User: A tryptophan on a strand, beside a helix, marks this site on a DUF6970 domain-containing protein from Bacteroidota.

Target: MLESDTTARPQWLKQRIATVLAERKRNPITRILRYTYGGQTVYYISAPCCDQYSNVFDTKGKLICQPDGGITGKGDGKCPDFDKNKTNEKLVWQDPR

Starting nanobody: QVQLVESGGGLVQAGGSLRLSCAASGRTDSIFSMGWFRQAPGKERDIVAAIEIESGKTYYADSVKGRFTISRDNAKNTVYLQMNSLKPEDTAVYYCNALVDDEDNDVYRVSWGQGTQVTVSS

Predicted starting complex, target first:
Amino acid sequence: MLESDTTARPQWLKQRIATVLAERKRNPITRILRYTYGGQTVYYISAPCCDQYSNVFDTKGKLICQPDGGITGKGDGKCPDFDKNKTNEKLVWQDPR
Amino acid sequence: QVQLVESGGGLVQAGGSLRLSCAASGRTDSIFSMGWFRQAPGKERDIVAAIEIESGKTYYADSVKGRFTISRDNAKNTVYLQMNSLKPEDTAVYYCNALVDDEDNDVYRVSWGQGTQVTVSS
Repeated sequence: MLESDTTARPQWLKQRIATVLAERKRNPITRILRYTYGGQTVYYISAPCCDQYSNVFDTKGKLICQPDGGITGKGDGKCPDFDKNKTNEKLVWQDPR
Repeated sequence: QVQLVESGGGLVQAGGSLRLSCAASGRTDSIFSMGWFRQAPGKERDIVAAIEIESGKTYYADSVKGRFTISRDNAKNTVYLQMNSLKPEDTAVYYCNALVDDEDNDVYRVSWGQGTQVTVSS
């Protein structure tokens, strides 16, 4: 059992999940994963489509970076070390449609 | 866990009304959103309406705005879908769903009901 964090179940993330499910199913389907990165808990949300970016948010819902996606597939360049340095991967939600 | 039972479906003439109910049981304190989806034969399961439990914020598909209303009875963990001005295009199996914060397993889940048929004849 992991130690409970007051930000482990943030309301912004629940609202995001509700919003995604209230929209038409995306292709590929939305996945939300939690990681440790840069000494903090972060949430990775997969790109909504195609050439769009995946997003990494802190526990308060502030965008940190877009580590992949875009035309090049290389994201926004702000966290090129994300894949190398992310740890403690947990899939916390996947659109079941 | 969370179980959902839909009721209220049936056959109705175009222009008519129906009211669907979805009763939640089990660990209902873990539910943070409830809603309705529908699926016609050969089509994907599409959003109809949803309501966030704490905020009361509602969502509607464009195709049903002004005709359908989602509401909930917080005392009974039940959501309703009032469907007015029904059209043959509304014919589908209607599924209730619940978004669940599964703290024990540290994940979020979607629970689905078994569905109720709504058929709108011209």

How do they meet?

Reply: Every structure and binding outcome here is computed rather than measured. Numbering runs sequentially along each chain, without an antibody scheme. The binder's CDR3 lays Y108 between the target's helix and that tryptophan, W93, while its acidic residues meet target R9, K14 and R34. CDR1, CDR2 and framework residues line the helix. Each mutant is compared with the template, the best design so far.

User: Does the binder's F32Y mutant gain or lose affinity?

Reply: It loses a great deal of predicted affinity. F32, in CDR1, rests against target K14. Tyrosine adds only a hydroxyl, yet the mutant cannot be placed reliably, so its contacts offer no explanation.

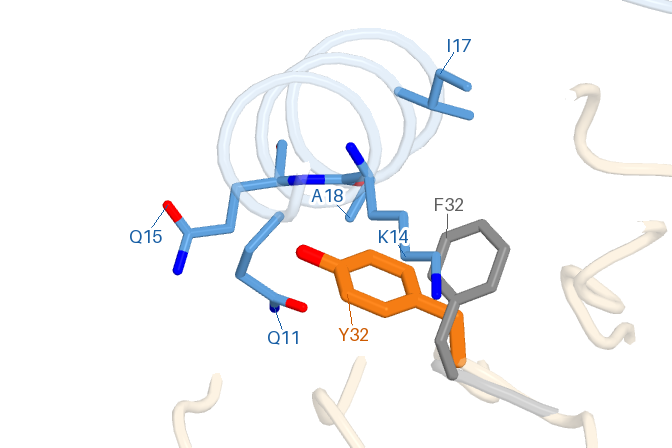
F32Y laid onto the earlier pose near target K14 and Q15, with the old side chain gray, the new orange and target residues blue. Dashes in these pictures mark polar contacts in a single prediction; some don't hold up in repeat predictions, and the text doesn't count them.

User: What would you anticipate from D101M?

Reply: A steep decline in predicted binding. D101, in CDR3, forms salt bridges with target R9 and K14. Uncharged methionine can make neither, which probably explains why no convincing complex emerges.

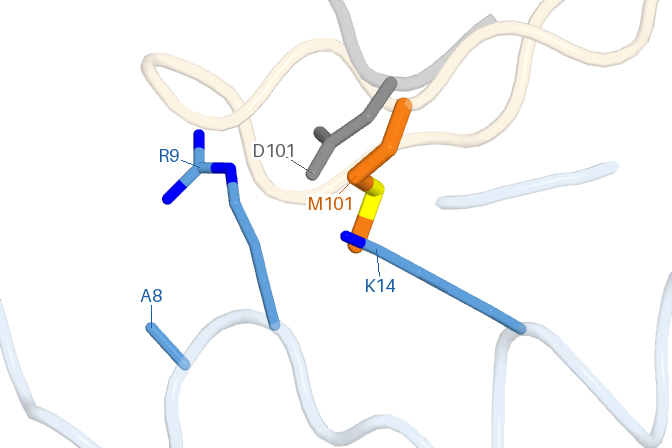
D101M laid onto the earlier pose, with target A8, R9 and K14.

User: Does F32L favour or disfavour binding?

Reply: It strongly disfavours predicted binding. A smaller, branched side chain replaces the ring against target K14, and the binder's placement becomes uncertain. A flat ring may cover the lysine's hydrocarbon stem better.

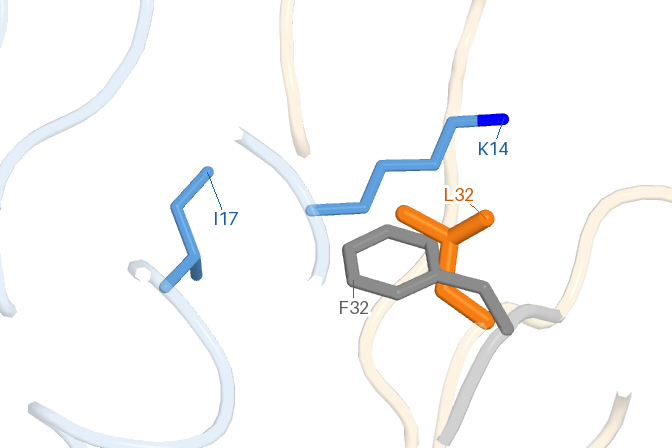
F32L laid onto the earlier pose, beside target K14 and I17.

User: True or false: E54Y/Y59W/D106Y changes binding very little.

Reply: False; predicted binding deteriorates sharply. In the template, E54 grazes target Q11, Y59 hydrogen-bonds to target T19 and touches A22, and D106 pairs with target R9 and R34. The mutant has no dependable arrangement. Lost salt bridges or added bulk could be responsible, but the swaps cannot be separated.

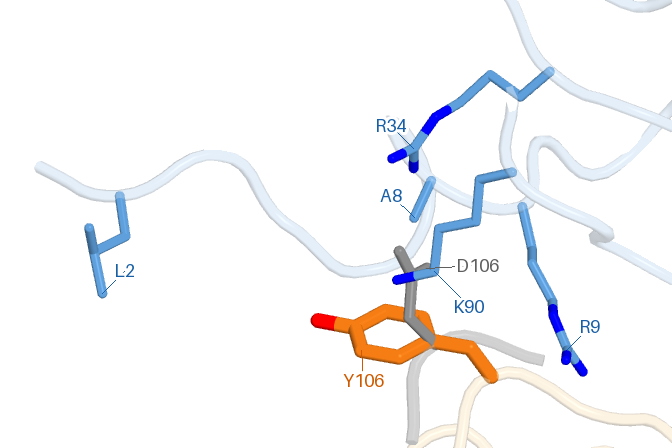
D106Y with target R9, R34 and K90.

User: Does N105R/D106E/Y108L gain or lose affinity?

Reply: It gains predicted affinity and becomes the template. R105 keeps the hydrogen bond to target K90, made through its backbone. The longer E106 retains the salt bridge to target R34 and reaches T7, giving up R9 and K90. L108 preserves the backbone pairing with target V92 and still touches K14, I17 and W93, trading packing against L13 and V92 for R9.

Elsewhere, binder F32 picks up target Q15, binder L99 leaves target A18 and L21, and binder E103 leaves target R9. No single swap can take the credit.

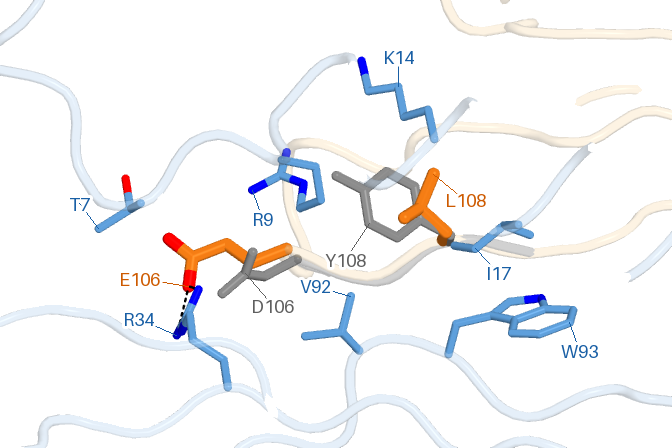
Y108L and D106E among target T7, R9, R34, V92 and W93.

User: What would you expect from E106N on this template?

Reply: A large decline in modelled binding. E106 touches target T7 and pairs with R34, whereas the asparagine mutant finds no settled position. A shorter, neutral amide cannot replace that salt bridge, which is probably part of the cost.

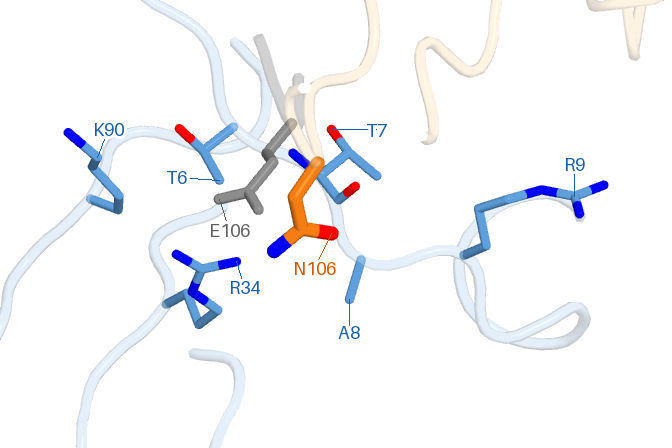
E106N near target T7, R9 and R34.

User: Does Y59L favour or disfavour binding?

Reply: It does neither in the predictions, so the template keeps Y59. Both side chains at this CDR2 position lie against target A22, suggesting that a modest nonpolar contact suffices. Binder E106 adds a hydrogen bond to target T7, and binder L108 reaches target L13 and V92, without evident benefit.

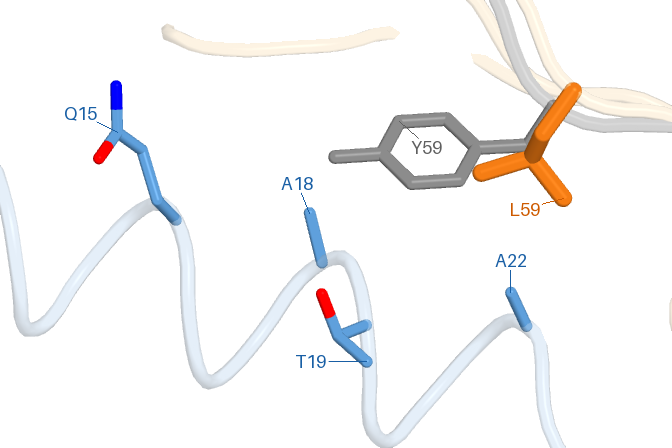
Y59L beside target T19 and A22.

User: True or false: L108F changes binding very little.

Reply: False; computed binding deteriorates. Phenylalanine keeps leucine's contacts, including the backbone bond to target V92, and adds packing against target L13 and V92. Other binder residues gain contacts too, so the contacts alone do not explain the decline. The rigid ring may fit less comfortably between helix and strand.

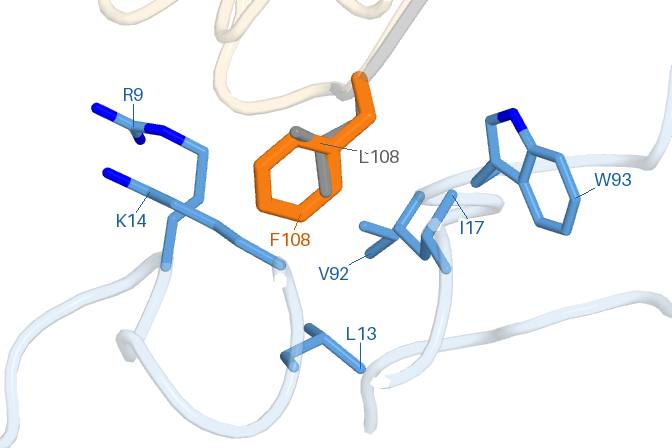
L108F among target L13, I17, V92 and W93.

User: Does L108W gain or lose affinity?

Reply: It loses predicted affinity heavily. Leucine nestles among target R9, K14, I17 and W93, while tryptophan yields no trustworthy complex. Since the larger ring costs more than phenylalanine, space here seems limited.

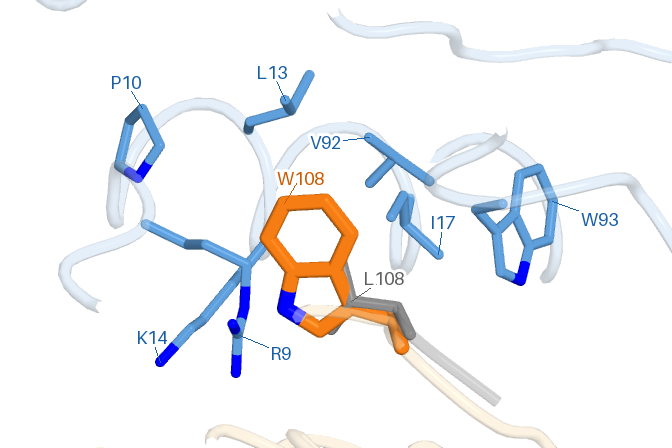
L108W with target R9, K14, I17 and W93.

User: What outcome would you anticipate for F32W?

Reply: A marked fall in predicted binding. Tryptophan stays against target K14 but exchanges Q15 for I17. Binder L99 loses its own contact with I17, although binder L108 gains target L13 and V92. The bulkier ring may be disturbing its neighbour's fit on the helix.

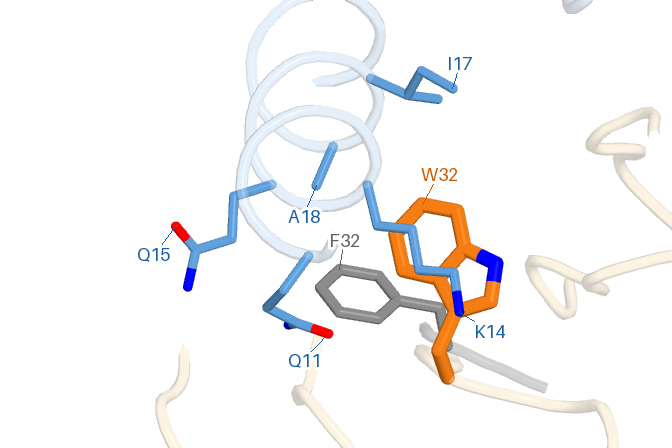
F32W beside target K14, Q15 and I17.

User: Does S33K favour or disfavour binding?

Reply: It greatly disfavours modelled binding. The small CDR1 serine only brushes target A18, and with lysine the docking is unresolved. A long cation might crowd the helix or be repelled by target K14.

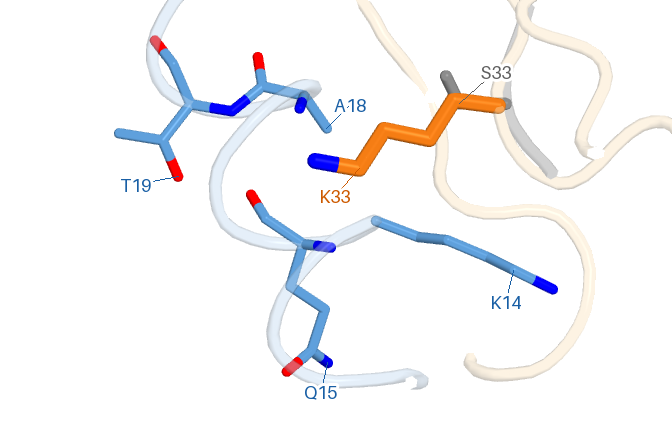
S33K laid onto the earlier pose near target K14 and A18.

User: True or false: on the current template, F32Y changes binding very little.

Reply: False; predicted binding improves, and Y32 joins the template. Tyrosine keeps the contacts with target K14 and Q15 and extends to A18. Binder F37 and I47 gain target R97 and E23 respectively, and binder E106 hydrogen-bonds to target T7.

The same swap is very costly in the starting design. The backgrounds differ only by N105R/D106E/Y108L, so those swaps may seat the binder in a way that accommodates the hydroxyl.

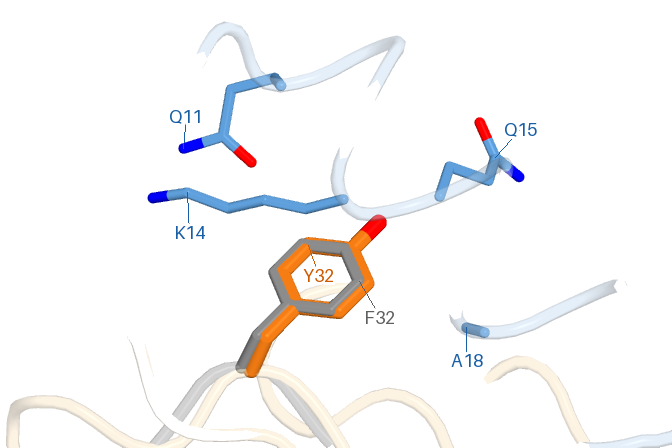
F32Y with target Q11, K14, Q15 and A18.

User: Does R109Y gain or lose affinity?

Reply: It gains computed affinity and is carried forward. Either residue at this CDR3 position merely skims target W93, so direct contact does not explain the gain. Binder E103 acquires a salt bridge to target R9, while binder I47 and W112 lose target E23 and P96 respectively. Removing a positive charge may suit this basic site, or the loop may shift.

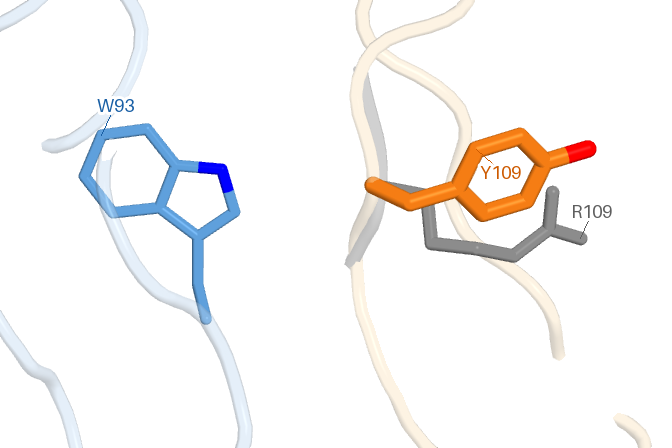
R109Y beside target W93.

User: What would you expect from L99Y?

Reply: A severe decline in predicted binding. L99, in CDR3, covers a nonpolar patch formed by target I17, A18 and L21. Tyrosine leaves the binding geometry undetermined, plausibly because it is too large or too polar there.

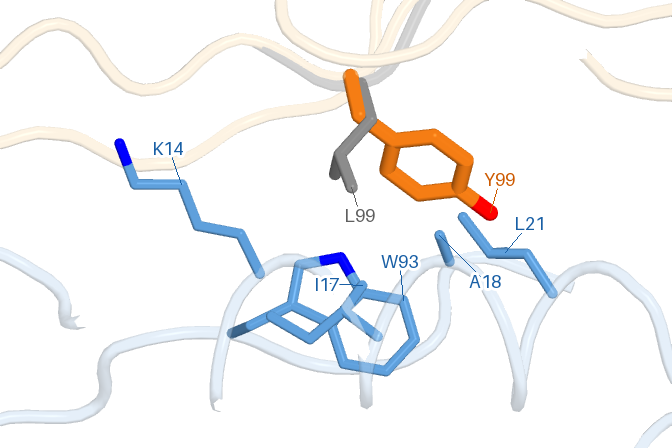
L99Y laid onto the earlier pose, with target I17, A18 and L21.

User: Does L99F/E103R/Y109V favour or disfavour binding?

Reply: It strongly disfavours predicted binding, and no reliable complex results. L99F brings a ring to the same nonpolar patch, E103R turns the partner of target R9 into a like charge, and Y109V shrinks a residue at the fringe of target W93. Crowding and repulsion are both plausible, but neither is isolated.

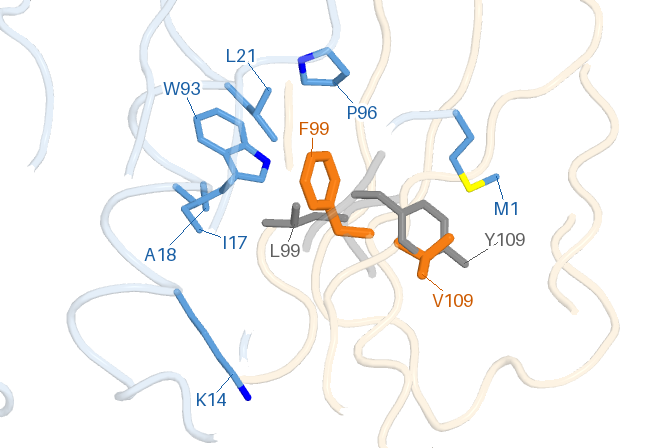
L99F and Y109V with target I17, L21, W93 and P96.

User: True or false: Y32F/K57R/E106G changes binding very little.

Reply: False; modelled binding deteriorates, so the template stands. F32 keeps tyrosine's contacts, and R57 hydrogen-bonds to target Q15, which lysine hardly reaches. G106 gives up the bonds to target T7 and R34, while target R9 loses its packing with binder D101 and its salt bridge with binder E103.

Those losses may outweigh the new bond, though no swap is isolated. The decline is smaller than with E106N, so charge is probably not the whole story at 106.

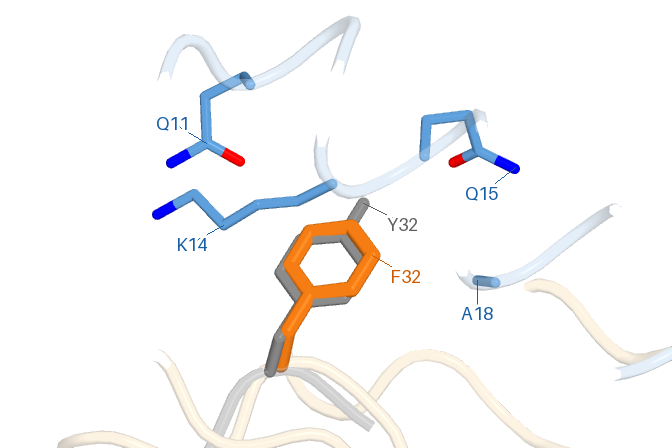
Y32F near target K14, Q15 and A18.

User: Which design comes out best, and what does this target want?

Reply: The best carries F32Y/N105R/D106E/Y108L/R109Y. It is predicted to bind far better than the start, with a confidently modelled interface.

Final sequence: QVQLVESGGGLVQAGGSLRLSCAASGRTDSIYSMGWFRQAPGKERDIVAAIEIESGKTYYADSVKGRFTISRDNAKNTVYLQMNSLKPEDTAVYYCNALVDDEDREVLYVSWGQGTQVTVSS

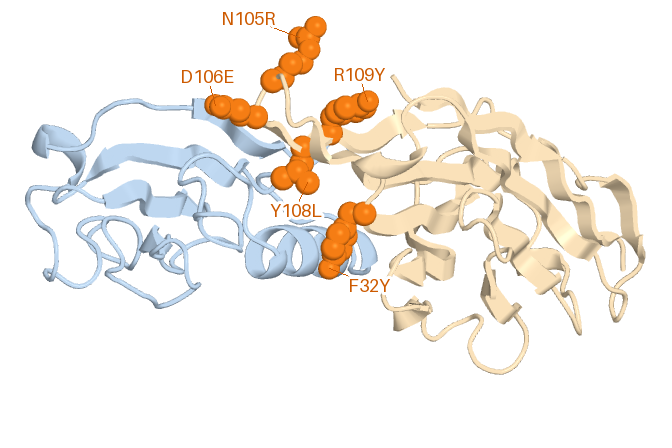
The final complex, with the target pale blue, the binder pale orange and side chains that differ from the start as orange spheres.

The predictions favour acidic CDR3 residues facing the target's basic ones: binder D101 against R9 and K14, E103 against R9, and E106 against R34. They also favour compact nonpolar side chains, with binder L99 on target I17, A18 and L21, and binder L108 beside target W93, its backbone paired with V92.

Binder position 32 prefers a single aromatic ring against target K14, with tyrosine ahead only alongside the CDR3 swaps. Tyrosine is preferred to arginine at binder position 109, while 59 accepts tyrosine or leucine. The predictions argue against neutralising binder positions 101 or 106, replacing the leucines at 99 or 108 with rings, placing leucine or tryptophan at 32, and putting lysine at 33.